# Mutations of a minibinder against fungal prefoldin subunit 3

The target was fungal prefoldin subunit 3, with the sequence: MIAKYQFMEQNLQRRVVGLKEKLPDIRKTLETVRFLKSRTPESDAIETTFELNDTLYAKAEIPPTDEVYLWLGANVMLSYPIGEAETLLDSKLQAAKQSLSNCEEDLDFLREQVTTMEVAVARVYNWDVVQKRKDKEDEDKAKGKGAEGSSGS

The starting minibinder had the sequence: SRFPEALLVFGAAALLPGGILNLRIARKPNARHLSRAEVYREAREALREPASFFPDLEVRMRVED

All structures and binding outcomes here were predicted by computation, and none was measured experimentally.

## F53S

Phe53, in the binder's second helix, lay against the target's Trp71 and Met77. The F53S mutant was predicted to bind about as well as the starting design, which remained the template. Serine only grazed those two residues, suggesting that the aromatic ring was dispensable in this setting.

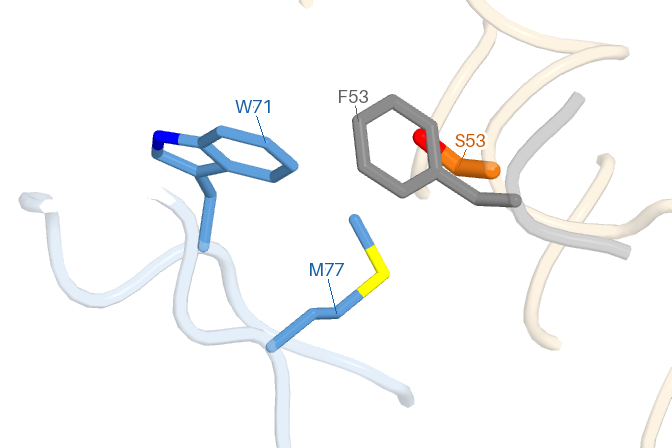
F53S beside target Trp71 and Met77, with the old side chain in gray, the new one in orange and target residues in blue. In every panel, a dashed line is a polar contact in that particular model; the text counts only contacts that most of the models share.

## R24K

Arg24, on the binder's first strand, formed a salt bridge with target Glu47 and a backbone hydrogen bond with target Lys59, whose positive charge lay near its own. R24K left predicted affinity essentially as it was and was not kept. Lysine retained only the backbone bond. Losing an attraction and a repulsion together may have balanced out.

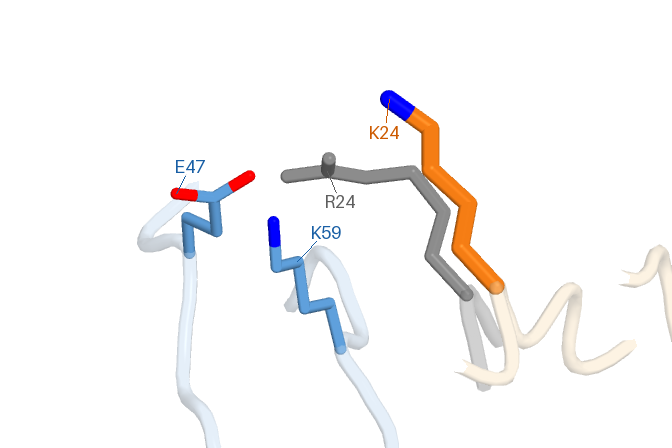
R24K with target Glu47 and Lys59.

## L15V

Leu15, in the binder's first helix, touched target Glu67, Val68 and Tyr69. With L15V, modelled binding persisted nearly unchanged, and the template stood. The shorter valine gave up Val68 but still reached the other two, so leucine's full length apparently added little.

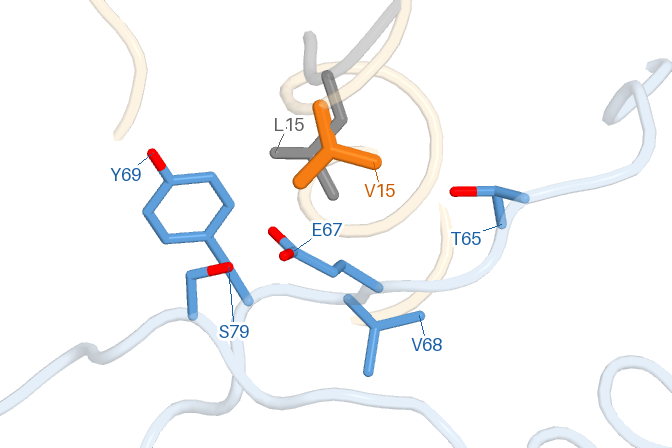
L15V with target Glu67, Val68 and Tyr69.

## L8Y+I25W+E42K

Binder Leu8 nestled among target Thr29, Thr32, Val33 and Val68. Ile25, on the first strand, met target Leu52 and Leu56, while Glu42, in the second helix, hydrogen-bonded to target Thr55. This mutant was expected to bind far less avidly than the template and was set aside. No reliable bound arrangement emerged. Large rings may have crowded sites suited to aliphatic side chains, but the charge reversal at position 42 could also have contributed.

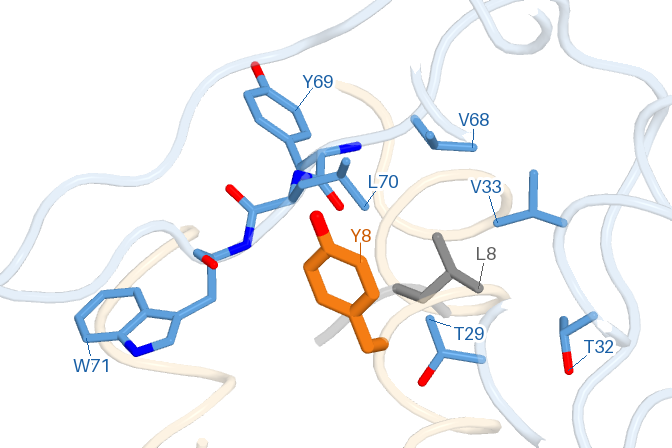
Overlay of L8Y with target Thr29, Thr32, Val33 and Val68.

## L7H

Leu7, in the binder's first helix, rested on target Trp71 and Met77. L7H improved predicted affinity, and the mutant became the template.

Histidine itself merely brushed target Lys28, but the contacts around it shifted. Binder Arg2 gained a salt bridge with target Asp54, and binder Phe3 settled against target Glu51 and Asn53. Meanwhile, binder Glu5 left target Lys28, and binder Leu8 left Val33 and Val68. The benefit probably came from reseating the binder's N-terminal region rather than from a direct histidine contact.

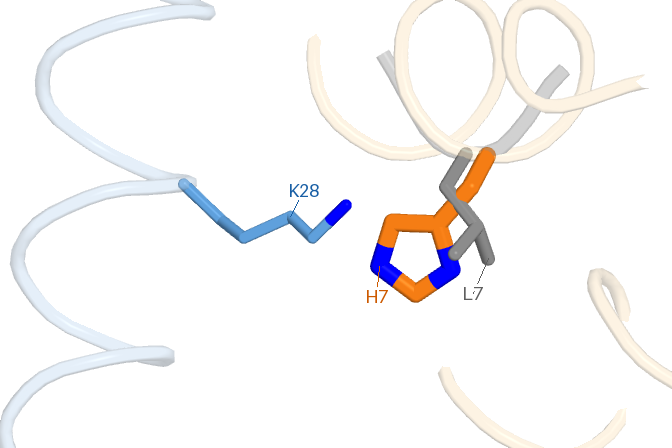
Overlay of L7H with target Lys28.

## V9W+A26V+K28L

Binder Val9 touched target Phe50, and binder Ala26 made a backbone hydrogen bond with target Tyr57. The binder's Lys28, in a loop, lay along target Glu51 and Asp54 through Tyr57, forming a salt bridge with Glu51 and hydrogen bonds to the backbone of Asn53 and Thr55.

Computed binding deteriorated sharply, so the template was retained. The mutant could not be placed on the target with confidence. Leucine cannot reproduce lysine's polar side-chain interactions, which offered a plausible cause, although the added bulk at positions 9 and 26 could not be excluded.

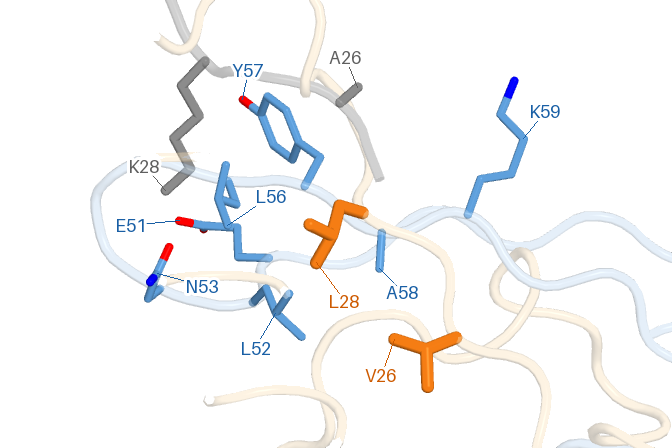
Overlay of K28L and A26V with target Glu51, Asn53, Tyr57 and Lys59.

## G11E+K28I+L47R

Binder Gly11, in the first helix, scarcely reached target Thr32. Binder Lys28 held its network around target Glu51, and Leu47, in the second helix, leaned on target Leu52. The mutant was predicted to bind much less avidly than the template and was dropped. Again the complex had no dependable geometry. This mutant also lacked the lysine, but it brought new charges to the interface as well, one at a hydrophobic contact, so the cause remained unresolved.

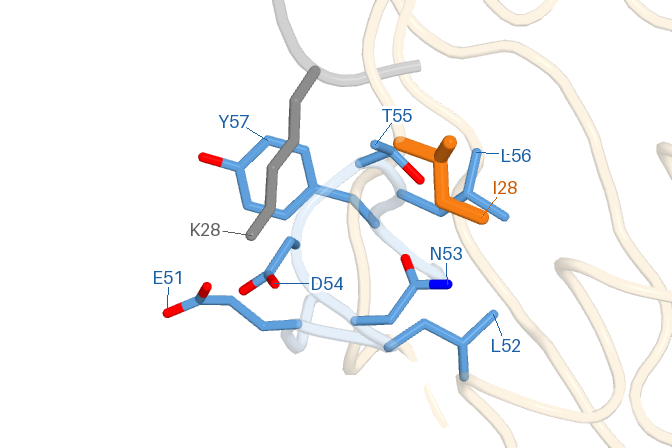
Overlay of K28I with target Glu51, Asn53, Asp54 and Thr55.

## L16R

Leu16, in the loop after the binder's first helix, contacted target Pro63 and Thr65. L16R made little difference to predicted affinity and was not adopted. Arginine kept only Pro63, while the first helix traded contacts, gaining a hydrogen bond from Glu5 to target Thr32 but losing packing on target Glu31 and Phe35. Position 16 evidently did not need a hydrophobic side chain.

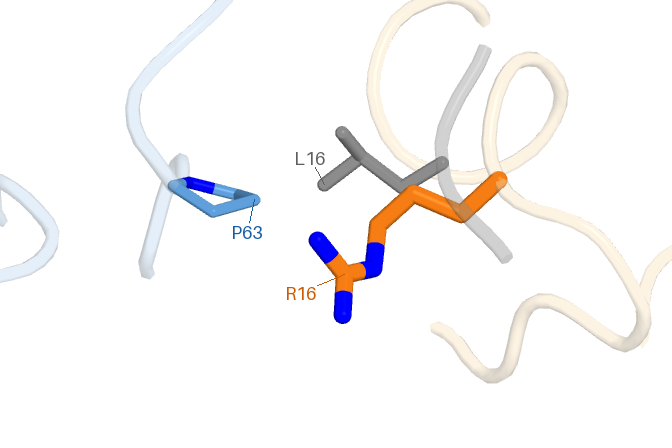
Overlay of L16R with target Pro63.

## L8K+R24F+I25W

In this template, binder Leu8 touched target Glu31 and Phe35. Binder Arg24 paired through its backbone with target Lys59, and binder Ile25 fitted against target Leu52, Leu56 and Ala58. Modelled binding fell steeply, and the template stayed. No trustworthy complex was obtained. I25W had now appeared in two such mutants, consistent with limited room beside the paired strands, though it was never tested alone.

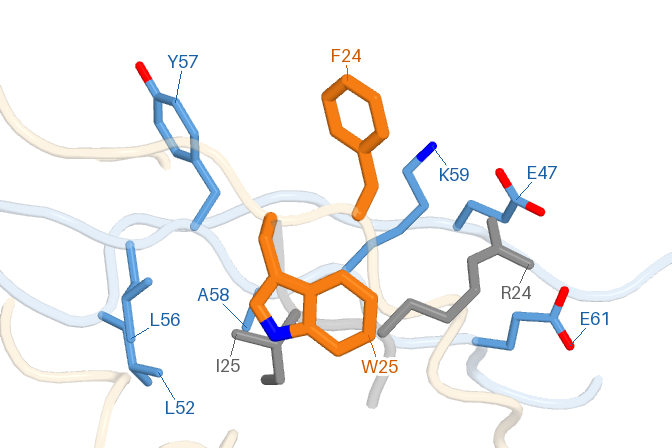
Overlay of R24F and I25W with target Leu52, Leu56, Ala58 and Lys59.

## L15Q+R24Q+E49V

Binder Leu15 now touched target Thr32 and Val68 and made a backbone hydrogen bond with Tyr69. Binder Arg24 still sat near the like charge of target Lys59, while Glu49, in the second helix, had no persistent target contact. The mutant was expected to bind more avidly than the template and replaced it.

Gln15 hydrogen-bonded to target Thr65 and the backbone of Glu67. Gln24 preserved the backbone bond to Lys59 without the neighboring positive charge, and Val49 made no lasting contact. The first helix also shifted, with Pro4 meeting target Lys28 and Thr29, and Ala12 leaving target Phe35 and Leu36. New hydrogen bonds and reduced repulsion were both plausible benefits, but neither was isolated.

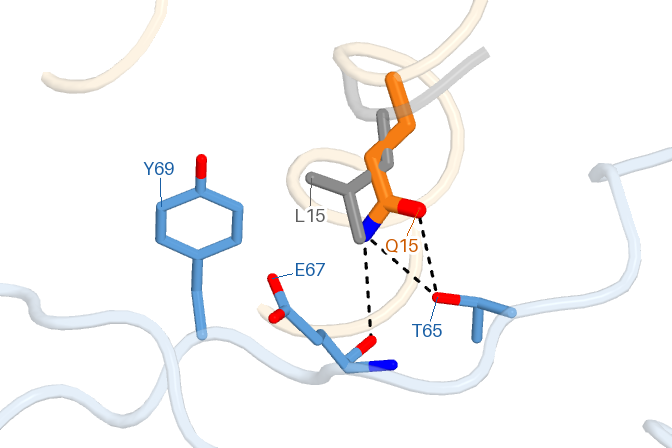
Overlay of L15Q with target Thr65, Glu67 and Tyr69.

## L16G

The binder's Leu16 still rested on target Pro63. L16G raised predicted affinity and was carried into the template. Glycine hardly touched Pro63, and the only contact gained was between binder Ser1 and target Trp71, so the contacts did not readily explain the result. Glycine may have allowed a loop conformation less accessible to either leucine or arginine.

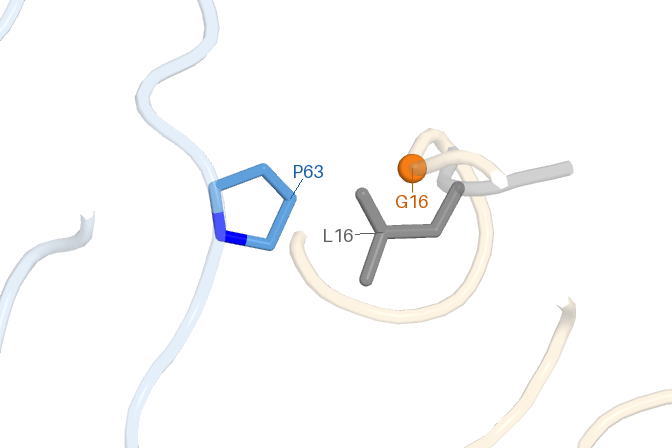
L16G with target Pro63.

## L23A+L47Y+F54H

Binder Leu23, on the first strand, touched target Ala60, binder Leu47 touched target Leu52, and Phe54, in a binder loop, covered target Tyr69 and Met77. Computed binding worsened greatly, and the mutations were discarded. The mutant had no well-defined position on the target. Shrinking, enlarging and adding polarity to separate hydrophobic contacts may have disturbed the interface or the binder's own fold.

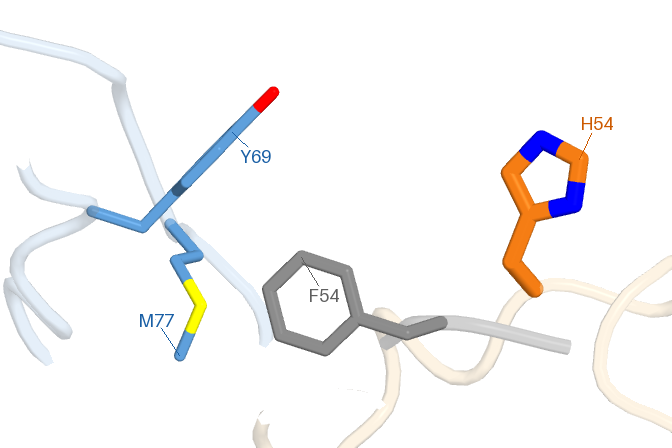
Overlay of F54H with target Tyr69 and Met77.

## A13L+A26F+F54Y

Ala13, in the binder's first helix, lightly touched target Ile62 and Pro63. Binder Ala26 paired with the backbone of target Tyr57, and binder Phe54 met target Tyr69 and Met77. This mutant was predicted to bind far less avidly than the template, which was kept.

Phe26 retained the backbone bond and added packing on target Tyr57 and Lys59. However, Leu13 made no stable contact, Tyr54 lost Tyr69, and the binder's N-terminal residues lost contacts with target Trp71, Asp54 and Thr29. The extra packing apparently could not offset disruption elsewhere.

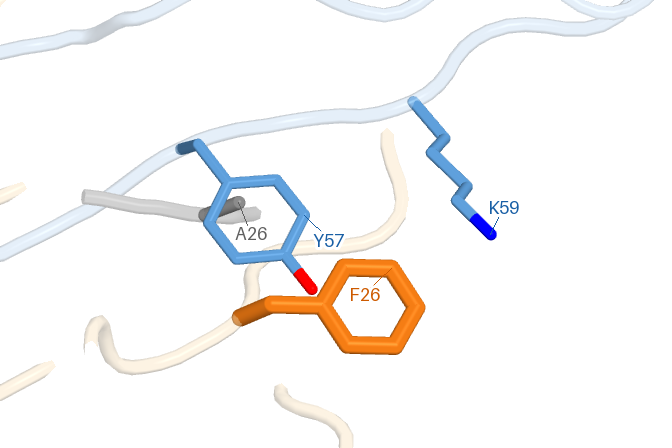
A26F with target Tyr57 and Lys59.

## R2W

Arg2, near the binder's N terminus, formed a salt bridge with target Asp54. R2W weakened predicted affinity and was not retained. Tryptophan lay instead against target Asp25 and Trp71, while binder Ser1 and His7 both lost contact with Trp71. The indole seemed to displace existing contacts while sacrificing the charge pair. As a lone mutation, it gave direct support for preferring arginine here.

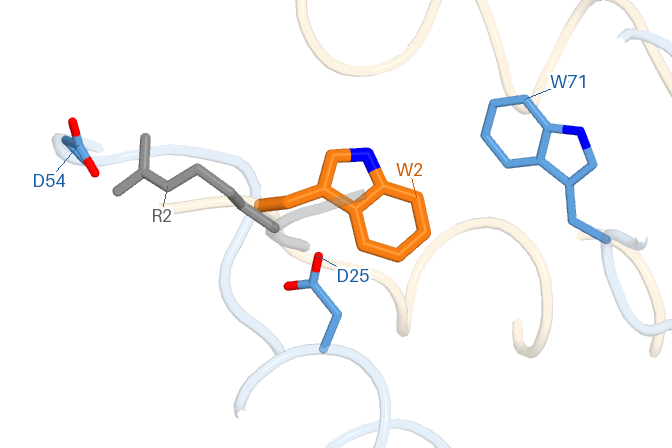
R2W with target Asp25, Asp54 and Trp71.

## L8V+L21A+A26L

Binder Leu8 sat against target Thr29, Thr32 and Val33. Leu21, on the first strand, skimmed target Ala60, Glu61 and Ile62, and binder Ala26 bonded to the backbone of target Tyr57. Modelled binding declined, leaving the template in place.

Val8 exchanged Thr29 for Val68, Ala21 lost touch with the target, and Leu26 added packing on Tyr57 and Lys59. Despite some gains at binder Val9 and Gln24, binder Glu5 left target Phe50 and binder Ile25 left target Leu52. Looser packing on these hydrophobic residues may have outweighed the additions.

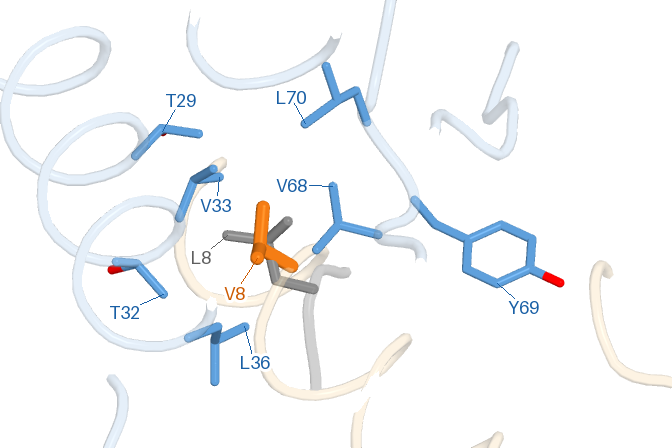
L8V with target Thr29, Thr32, Val33 and Val68.

## Q15M+G16R+A26V

Binder Gln15 hydrogen-bonded to target Thr65 and Glu67 and touched Tyr69. Binder Gly16 just reached target Pro63, and binder Ala26 paired with target Tyr57. The mutant was expected to bind much less avidly than the template and was passed over.

Met15 spread across target Glu67, Val68, Tyr69 and Ser79 but lost the hydrogen bonds. Arg16 touched Pro63, and Val26 added packing on Tyr57 and Lys59. The salt bridge from binder Arg2 to target Asp54 also disappeared. Broader packing probably made a poor substitute for the polar interactions and the flexible glycine.

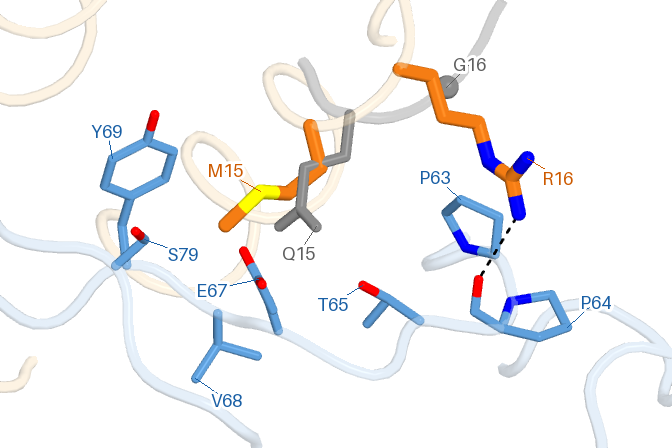
Q15M and G16R with target Pro63, Thr65, Glu67 and Tyr69.

## The resulting design

The best design carried L7H+L15Q+L16G+R24Q+E49V. It was predicted to bind far better than the starting design, with a confidently modelled interface in which binder His7 lay against target Trp71 and Met77.

Its sequence was: SRFPEAHLVFGAAAQGPGGILNLQIARKPNARHLSRAEVYREAREALRVPASFFPDLEVRMRVED

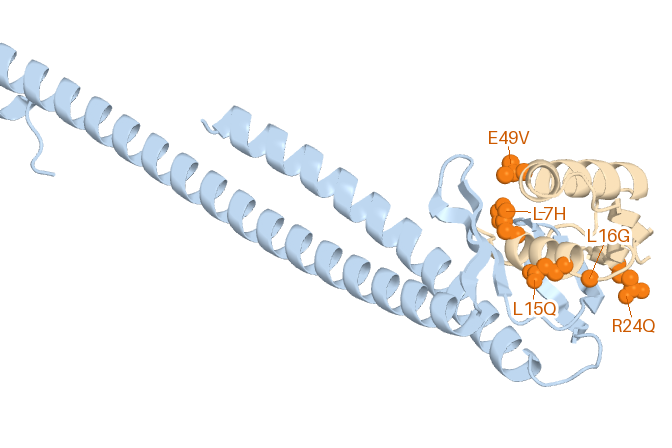
The whole final complex, with the target in pale blue, the binder in pale orange and side chains that differ from the start as orange spheres.

## What the predictions favored

The predictions favored a binder strand paired through positions 24 and 26 with the backbone of target Lys59 and Tyr57. Neutral glutamine suited position 24, and every mutant that enlarged Ala26 fared worse, although always alongside other mutations.

Aliphatic side chains supplied much of the packing: binder Leu8 on the target helix at Thr29 to Val33, Val9 on target Phe50, Leu23 on target Ala60, and Ile25 and Leu47 on target Leu52. Binder Phe54 covered target Tyr69 and Met77, whereas the ring of binder Phe53 appeared optional.

The preferred polar pairings were binder Arg2 with target Asp54, binder Lys28 with target Glu51 and the adjoining loop, and binder Gln15 with target Thr65 and Glu67. Single mutations supported histidine at position 7 and glycine at position 16, probably through effects on the binder's placement or shape.

The predictions disfavored tryptophan at position 2. On the weaker evidence of combined mutations, they also argued against large rings or charges at the aliphatic positions, and against replacing the binder's Lys28 or Gln15 with hydrophobic residues.